A methionine set in a helix among lysines and arginines marks this site on archaeal ribonuclease P protein component 1. The binder is an antibody Fv. Its structures and all changes in binding come from computer prediction, and none has been measured in the lab.

Target: MNPYLTDVIGTSVKIIKHSDSTIVGLEGRVVDERKNILTIETTRGERIVPKTSGILLIGDQEVILERMRLRPEDKMKKTRRKGRR

Starting design: VH: QVQLVQSGAEVKKPGASVKVSCKVSGYSFDKLSVHWVRQAPGKGLEWMGGFDSFEDKMIYAQKFQGRVTMTEDTSTDTAYMELSSLRSEDTAVYYCATEDVETDSPNHFDPWGQGTLVTVSS VL: QSVVTQPPSVSAAPGQKVTISCSGSSSNILYLYVSWYQQLPGTAPKLLIYDNDKRPSGIPDRFSGSKSGTSATLGITGLQTGDEADYYCGTDDYRLDEFVFGGGTKLTVL

Structure prediction before any mutation:
């Protein structure tokens, strides 16, 4: 999958780097994704993970958390042409 | 370069609505998110809302939810902000401003429109 | 009131240095990016700094930005009378799902 072009809801993930050291090593399933955050369900409950300086692991794929805030170009082109309300 | 030209000043009575336009030129409209920011006389900047390219929809500041509508006409590259149920405290200069959504450095506004004074008085 | 706060005013003489603070929280400045805007009297705001510390083309290097913890700082060196303006910080807030500006700081060059 391309985590920069589609949301990652339903994927199993691990935080391998993060500016909040208490989040490093967090592992679980993504249950929500917003512009600036992920919500990850862990065995100890849901955690909010800001998309700041850090690395998310999805399978073997390392993902730059800050870049997950950017909109994919193809999605933006389609949306803008429909006349936003 | 990118230019944002807004509609002219308006005088309204309480309870009326106002619709401000913002024409974008000099750049591809589909690569910009237009936001609206107001400034009451002698006061600071207040973000009202704008297009959220990640959520793919207009997002409004909670303070204006239910009174503001932001739309765009892609055939004329023009954004609109309509504020209803006007009160005297809505007297302000209303700015449009753009965010480039194709940069890896989003979440800042450059450039800004010239501003539109809306005066609400009885 | 303001989600992010700034001092209402600062002043310094021509040629001197001044800093303007922007105080926020973990839902904005701590993890997200700060931008700074200059508003000269009677004009629209202009972008000075984005991504905490980057200058757009045309902004001289005597303008600088930095961030530490929940606070951001705009630095202006070599003050000129033309720098007399209002200055605003801005950032996203991920709990409000809104963009927020600081209350603004009036810079007087004496």
């Amino acid at each position: 999958m391309n985590p920069y072009l589609t949301d990652v809801i339903g994927t199993s993930v691990k935080i391998i780097k993060h500016s909040d050291s208490t989040i490093v090593g967090l592992e679980g399933r993504v249950v929500d994704e917003r512009k600036n955050i992920l919500t990850i369900e862990t065995t100890r409950g849901e955690r909010i993970v800001p998309k700041t300086s850090g690395i998310l692991l999805i399978g073997d794929q390392e993902v730059i958390l800050e870049r997950m805030r950017l909109r994919p170009e193809d999605k933006m082109k389609k949306t803008r042409r429909k006349g936003r309300r | 370069q990118v230019q944002l030209v807004q509609s002219g000043a308006e005088v309204k009575k309480p309870g009326a609505s106002v619709k401000v336009s913002c024409k974008v030129s000099g750049y591809s409209f589909d690569k910009l998110s237009v936001h609206w920011v107001r400034q009451a006389p002698g006061k600071g900047l207040e973000w009202m809302g704008g297009f959220d390219s990640f959520e793919d929809k207009m997002i409004y500041a909670q303070k204006f939810q239910g009174r503001v509508t932001m739309t765009e006409d892609t055939s004329t590259d023009t954004a609109y902000m309509e504020l209803s149920s006007l009160r005297s405290e809505d007297t302000a200069v209303y700015y449009c401003a753009t965010e480039d959504v194709e940069t890896d450095s989003p979440n800042h506004f450059d450039p800004w429109g010239q501003g539109t004074l809306v005066t609400v008085s009885s | 009131q303001s989600v992010v706060t700034q001092p209402p005013s600062v002043s310094a003489a021509p040629g001197q240095k001044v800093t303007i603070s922007c105080s926020g929280s973990s839902s904005n400045i701590l993890y997200l990016y700060v931008s700074w805007y200059q508003q000269l009297p009677g004009t629209a705001p202009k972008l000075l700094i984005y991504d905490n510390d980057k200058r757009p083309s045309g902004i001289p290097d005597r303008f600088s930005g930095s961030k530490s913890g929940t606070s951001a700082t705009l630095g202006i060196t070599g003050l000129q009378t033309g720098d007399e303006a209002d200055y605003y910080c801005g950032t996203d807030d991920y709990r409000l799902d809104e963009f927020v500006f600081g209350g603004g700081t009036k810079l007087t060059v004496l």

Numbering is sequential along each chain. Binder residues are marked heavy or light, and unmarked ones belong to the target.

What comes of threonine in place of heavy Ser33, which grazes Arg80 and Arg84, with leucine in place of heavy Phe54, which rests against Glu33, Arg34, Lys35, Arg69 and Arg71? Predicted binding is weaker, so the start remains the running best. The variant cannot be placed reliably on the target, and neither replacement can be blamed alone.

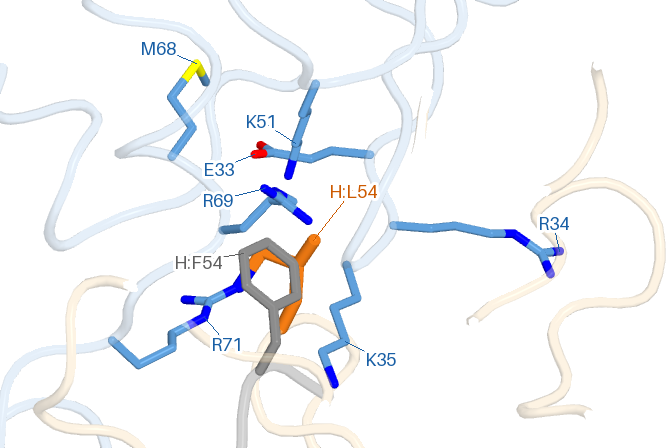
Leucine (orange) in place of heavy Phe54 (gray), with target residues including Arg34, Lys35, Arg69 and Arg71 (blue). These views use one predicted model apiece and draw its polar contacts as dashes; the description keeps to bonds found in a majority of the models.

Heavy Glu102 lies against the like-charged Glu73, and heavy Asp104 against Leu70. What do valine in place of the first and glutamine in place of the second do? They are predicted to strengthen binding and are kept. Valine still touches Glu73, glutamine hardly reaches Leu70, and heavy Glu72 gains a salt bridge to Arg80. Relief of charge repulsion is plausible, though neither replacement is tested alone.

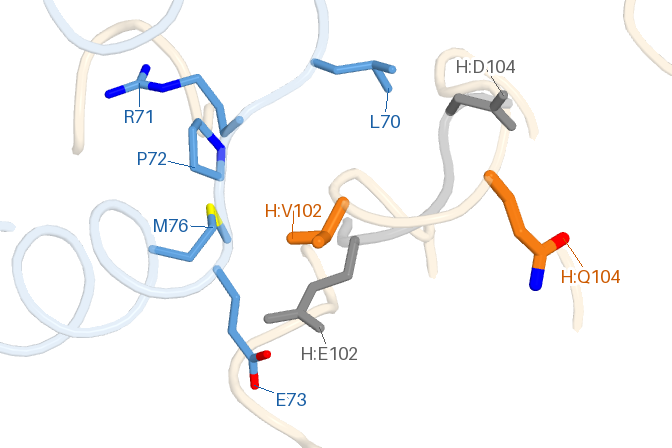
Valine and glutamine in place of heavy Glu102 and Asp104, with Leu70 and Glu73.

How does lysine fare in place of light Leu32, which leans on Asn36? Predicted binding is far weaker, and the lysine is dropped. No dependable complex emerges, but a positive charge may be unwelcome on so basic a surface.

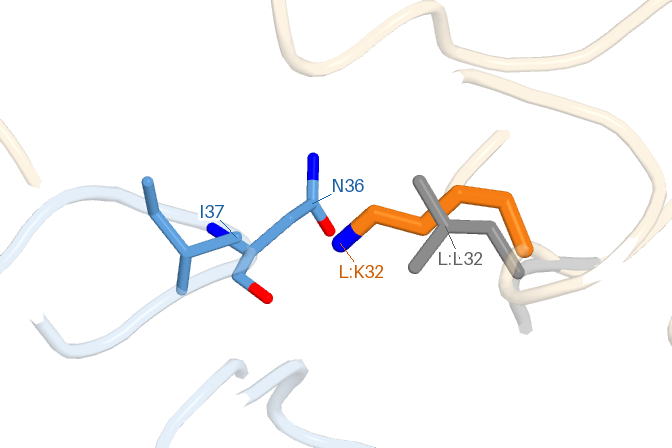
Lysine in place of light Leu32, overlaid on the earlier design's pose, with Asn36 and Ile37.

Light Tyr94 sits against Ile37 and Ile48. What happens with phenylalanine in its place? The variant outperforms the running best in silico and succeeds it. The ring keeps both contacts, which suggests that these nonpolar side chains prefer a partner without a hydroxyl.

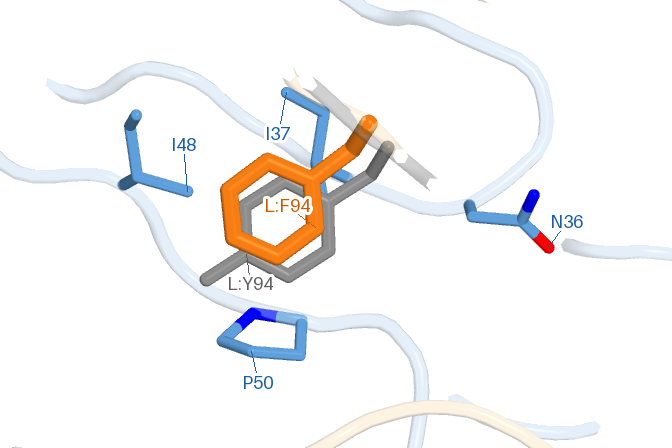
Phenylalanine in place of light Tyr94, with Ile37 and Ile48.

Light Tyr33 hydrogen-bonds to Glu66 and touches Thr52 and Arg69. What of lysine in its place, with tryptophan in place of light Phe94 beside the two isoleucines? The pair is predicted to weaken binding and is set aside. Lysine forms a salt bridge to Glu66 and tryptophan meets both isoleucines, but heavy Asn107 loses hydrogen bonds to Asn36 and Arg69. The bridge may not repay the lost packing, or tryptophan may be too bulky.

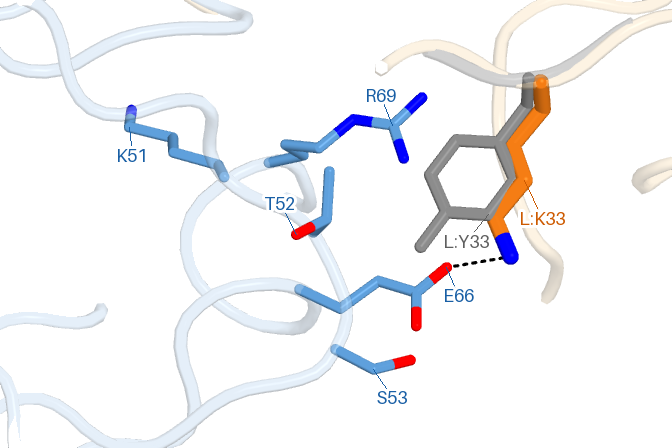
Lysine in place of light Tyr33, with Thr52, Glu66 and Arg69.

What does isoleucine do in place of heavy Phe54, which now contacts Arg34, Lys35, Arg69 and Arg71? It is computed to be favorable and is carried forward. It touches the same residues, so the contacts do not explain the gain; its branched shape may fit their aliphatic stems better.

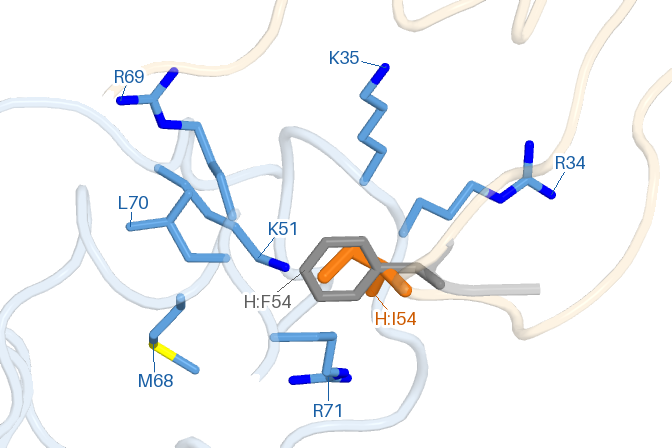
Isoleucine in place of heavy Phe54, with Arg34, Lys35, Arg69 and Arg71.

Heavy Ser33 only brushes Met76 and Arg80. How does isoleucine fare in its place? The variant is predicted to bind worse and is discarded. Isoleucine engages them no more closely, while heavy Phe51, Ile54 and Asp56 each lose some packing. A branched side chain here may disturb the neighboring loop, as the earlier threonine could also have done.

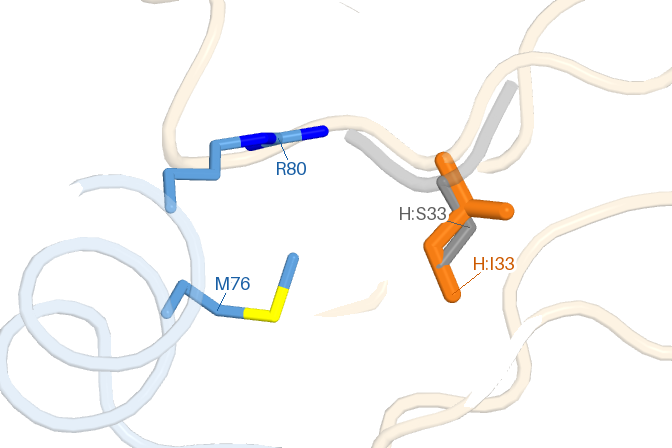
Isoleucine in place of heavy Ser33, with Met76 and Arg80.

Heavy Phe29 meets Arg80 through packing and a backbone hydrogen bond, and heavy Phe51 touches Met76, Thr79 and Arg84. What follows from serine in place of the former and leucine in place of the latter? The variant underperforms in silico, and the running best stands. Serine scarcely reaches Arg80, and leucine retains only Arg84. Losing either ring could loosen the hold on this helix.

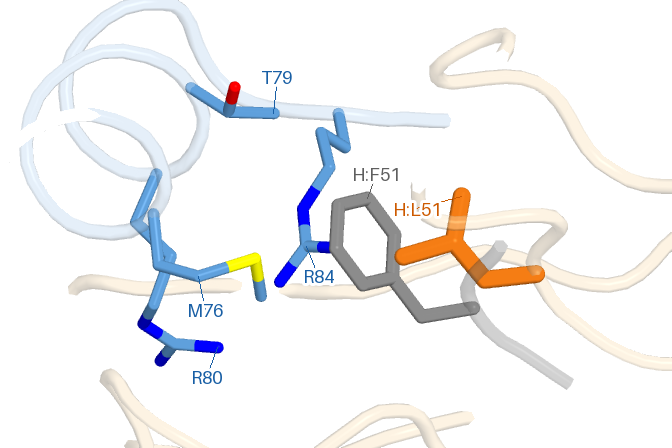
Leucine in place of heavy Phe51, with Met76, Thr79 and Arg84.

What about tryptophan in place of light Leu32, against Asn36? It is predicted to weaken binding greatly and is not kept. The modelled arrangement is too uncertain to read, but together with the lysine result, this suggests a spot suited to leucine's moderate size and nonpolar character.

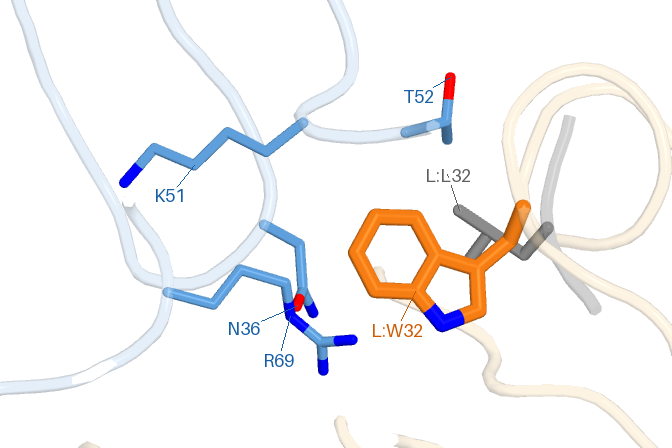
Tryptophan in place of light Leu32, with Asn36, Lys51, Thr52 and Arg69.

Heavy Asp30 lies against both Lys77 and the like-charged Glu73. What does arginine do in its place? It is computed to be unfavorable, so aspartate stays. Arginine only skims Met76, Lys77, Arg80 and Arg84, and heavy Ser28 loses its hydrogen bond to Glu73. The reversal probably trades one repelling neighbor for several.

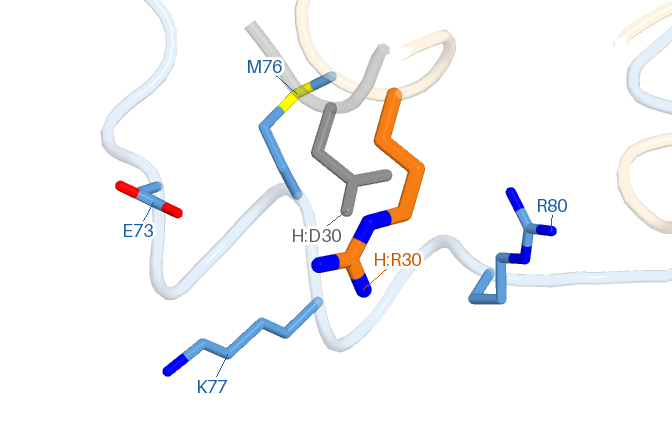
Arginine in place of heavy Asp30, with Glu73, Met76, Lys77 and Arg80.

Heavy Asp56 hydrogen-bonds to Thr79, while light Tyr33 hydrogen-bonds to Glu66 and rests on Arg69. How does asparagine fare in place of each? Predicted binding is weaker, and neither is retained. Both hydrogen bonds disappear: heavy Asn56 still touches Thr79, but light Asn33 hardly meets Arg69. Either loss may outweigh the bonds gained elsewhere with Lys35.

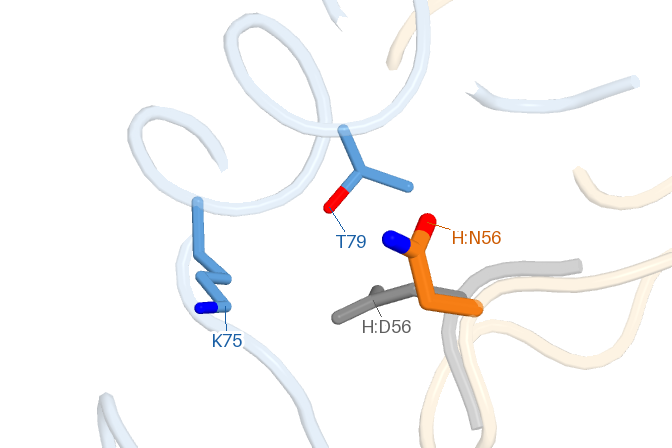
Asparagine in place of heavy Asp56, with Lys75 and Thr79.

What is the effect of arginine in place of heavy Glu55, which lies along Arg34? The variant is predicted to bind better and becomes the running best. The new side chain also lies along Arg34, bringing like charges together. Arginines can stack on one another, but the contacts do not account for this gain.

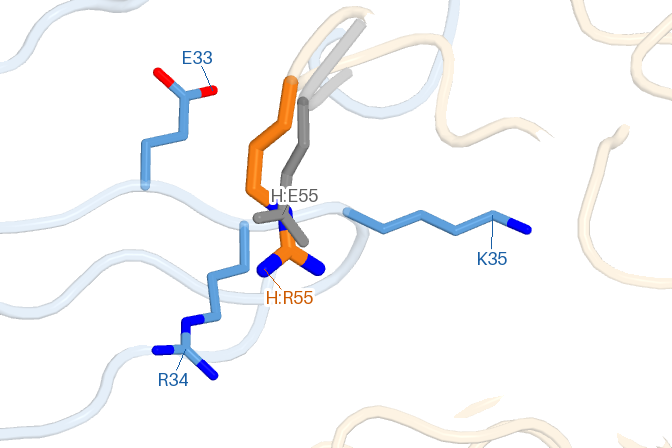
Arginine in place of heavy Glu55, with Glu33, Arg34 and Lys35.

Heavy Ile54 nestles among Glu33, Arg34, Lys35, Arg69 and Arg71. What happens with aspartate in its place? Predicted binding is much weaker, and isoleucine remains. The variant finds no trustworthy placement. Despite its positive charges, this pocket seems to call for nonpolar bulk, and stripping water from a carboxylate is costly.

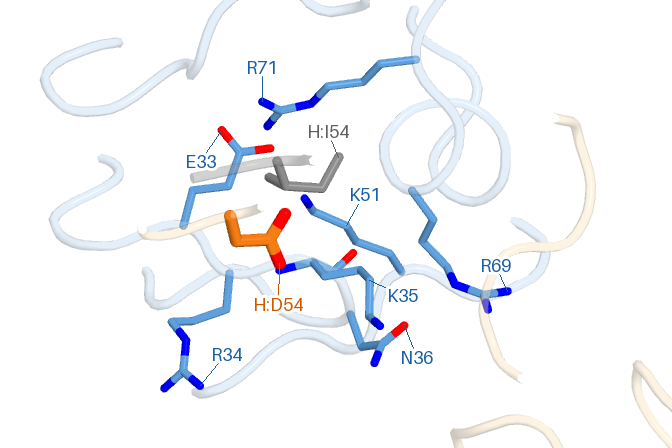
Aspartate in place of heavy Ile54, with Glu33, Arg34, Lys35, Arg69 and Arg71.

And threonine in place of heavy Ile54, among those same neighbors? It underperforms in silico and is dropped. Threonine keeps only Arg34 and Lys35, and heavy Phe29 and Leu32 lose their backbone hydrogen bonds to Arg80. Though branched like isoleucine, it is probably too short and polar to span the pocket.

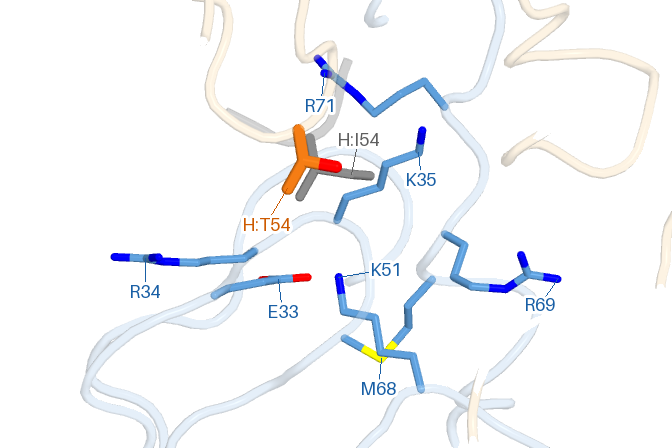
Threonine in place of heavy Ile54, with Arg34, Lys35, Arg69 and Arg71.

Heavy Leu32 makes a backbone hydrogen bond to Arg80, and heavy Asp56 has a salt bridge to Lys75 and a hydrogen bond to Thr79. What do phenylalanine in place of the leucine and glutamate in place of the aspartate bring? They are predicted to strengthen binding, and both are adopted. The same bonds persist, leaving the gain unexplained; either the longer acid or the larger ring could be responsible.

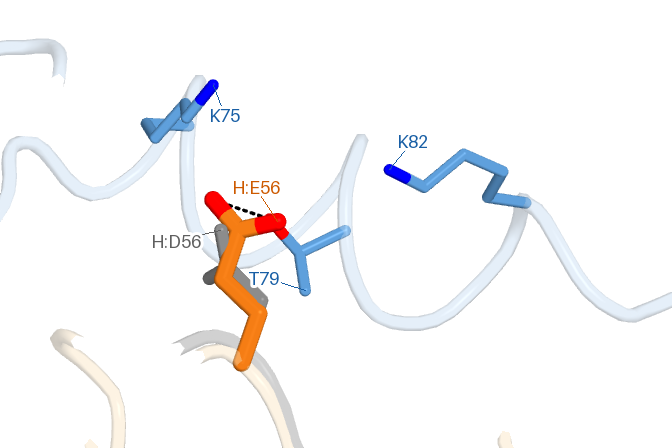
Glutamate in place of heavy Asp56, with Lys75, Thr79 and Lys82.

What results from lysine in place of heavy Ser53, which touches Met76, with threonine in place of light Leu32, which touches Asn36? The variant is predicted to bind far worse, and the running best is unchanged. With no reliable complex, the cause is open: lysine may be repelled by nearby arginines, or threonine may not supply leucine's packing.

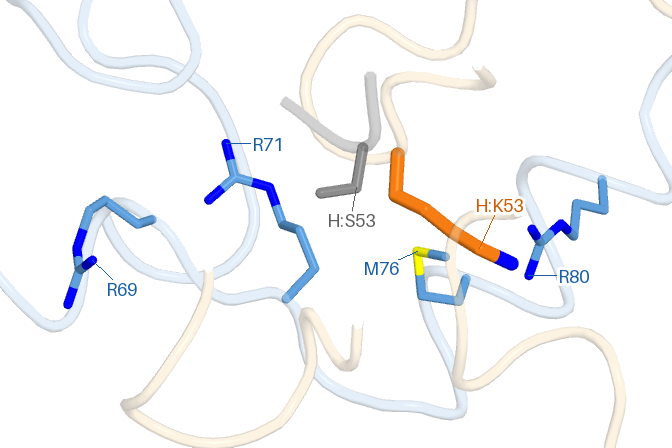
Lysine in place of heavy Ser53, overlaid on the earlier design's pose, with Arg69, Arg71, Met76 and Arg80.

The best design overall carries heavy Phe32, Ile54, Arg55, Glu56, Val102 and Gln104, and light Phe94. It is predicted to bind far better than the start, and its interface is modelled with confidence.

Final design: VH: QVQLVQSGAEVKKPGASVKVSCKVSGYSFDKFSVHWVRQAPGKGLEWMGGFDSIREKMIYAQKFQGRVTMTEDTSTDTAYMELSSLRSEDTAVYYCATEDVVTQSPNHFDPWGQGTLVTVSS VL: QSVVTQPPSVSAAPGQKVTISCSGSSSNILYLYVSWYQQLPGTAPKLLIYDNDKRPSGIPDRFSGSKSGTSATLGITGLQTGDEADYYCGTDDFRLDEFVFGGGTKLTVL

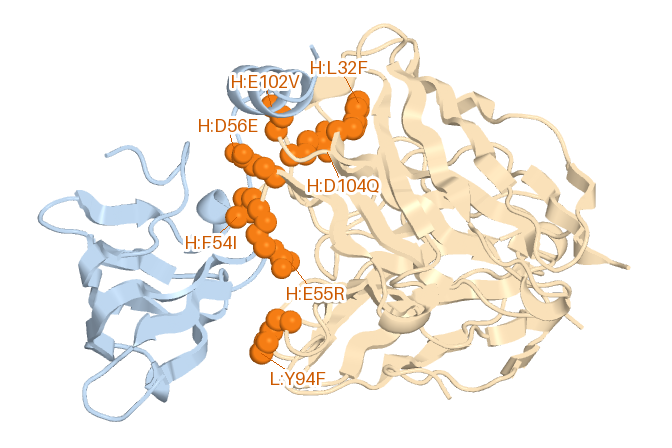
The whole final complex, with the target pale blue, the binder pale orange and the side chains that differ from the start as orange spheres.

The predictions favor well-fitted nonpolar side chains, even on this highly charged target. Isoleucine does best of those tried at heavy 54, among Arg34, Lys35, Arg69 and Arg71. Phenylalanine suits light 94 against Ile37 and Ile48, and leucine suits light 32 beside Asn36. On the less direct evidence of paired replacements, they also favor rings at heavy 29 and 51 against Arg80 and Met76, and tyrosine at light 33 for Glu66 and Arg69.

Charge is best judged locally. The favored design has acids at heavy 30 and 56, bridging to Arg81 and Lys75, and a neutral side chain at heavy 102 beside Glu73. Arginine at heavy 55 is favored despite neighboring Arg34. The predictions argue against short polar side chains at heavy 54, branched bulk at heavy 33, a positive charge at heavy 30, and lysine or tryptophan at light 32.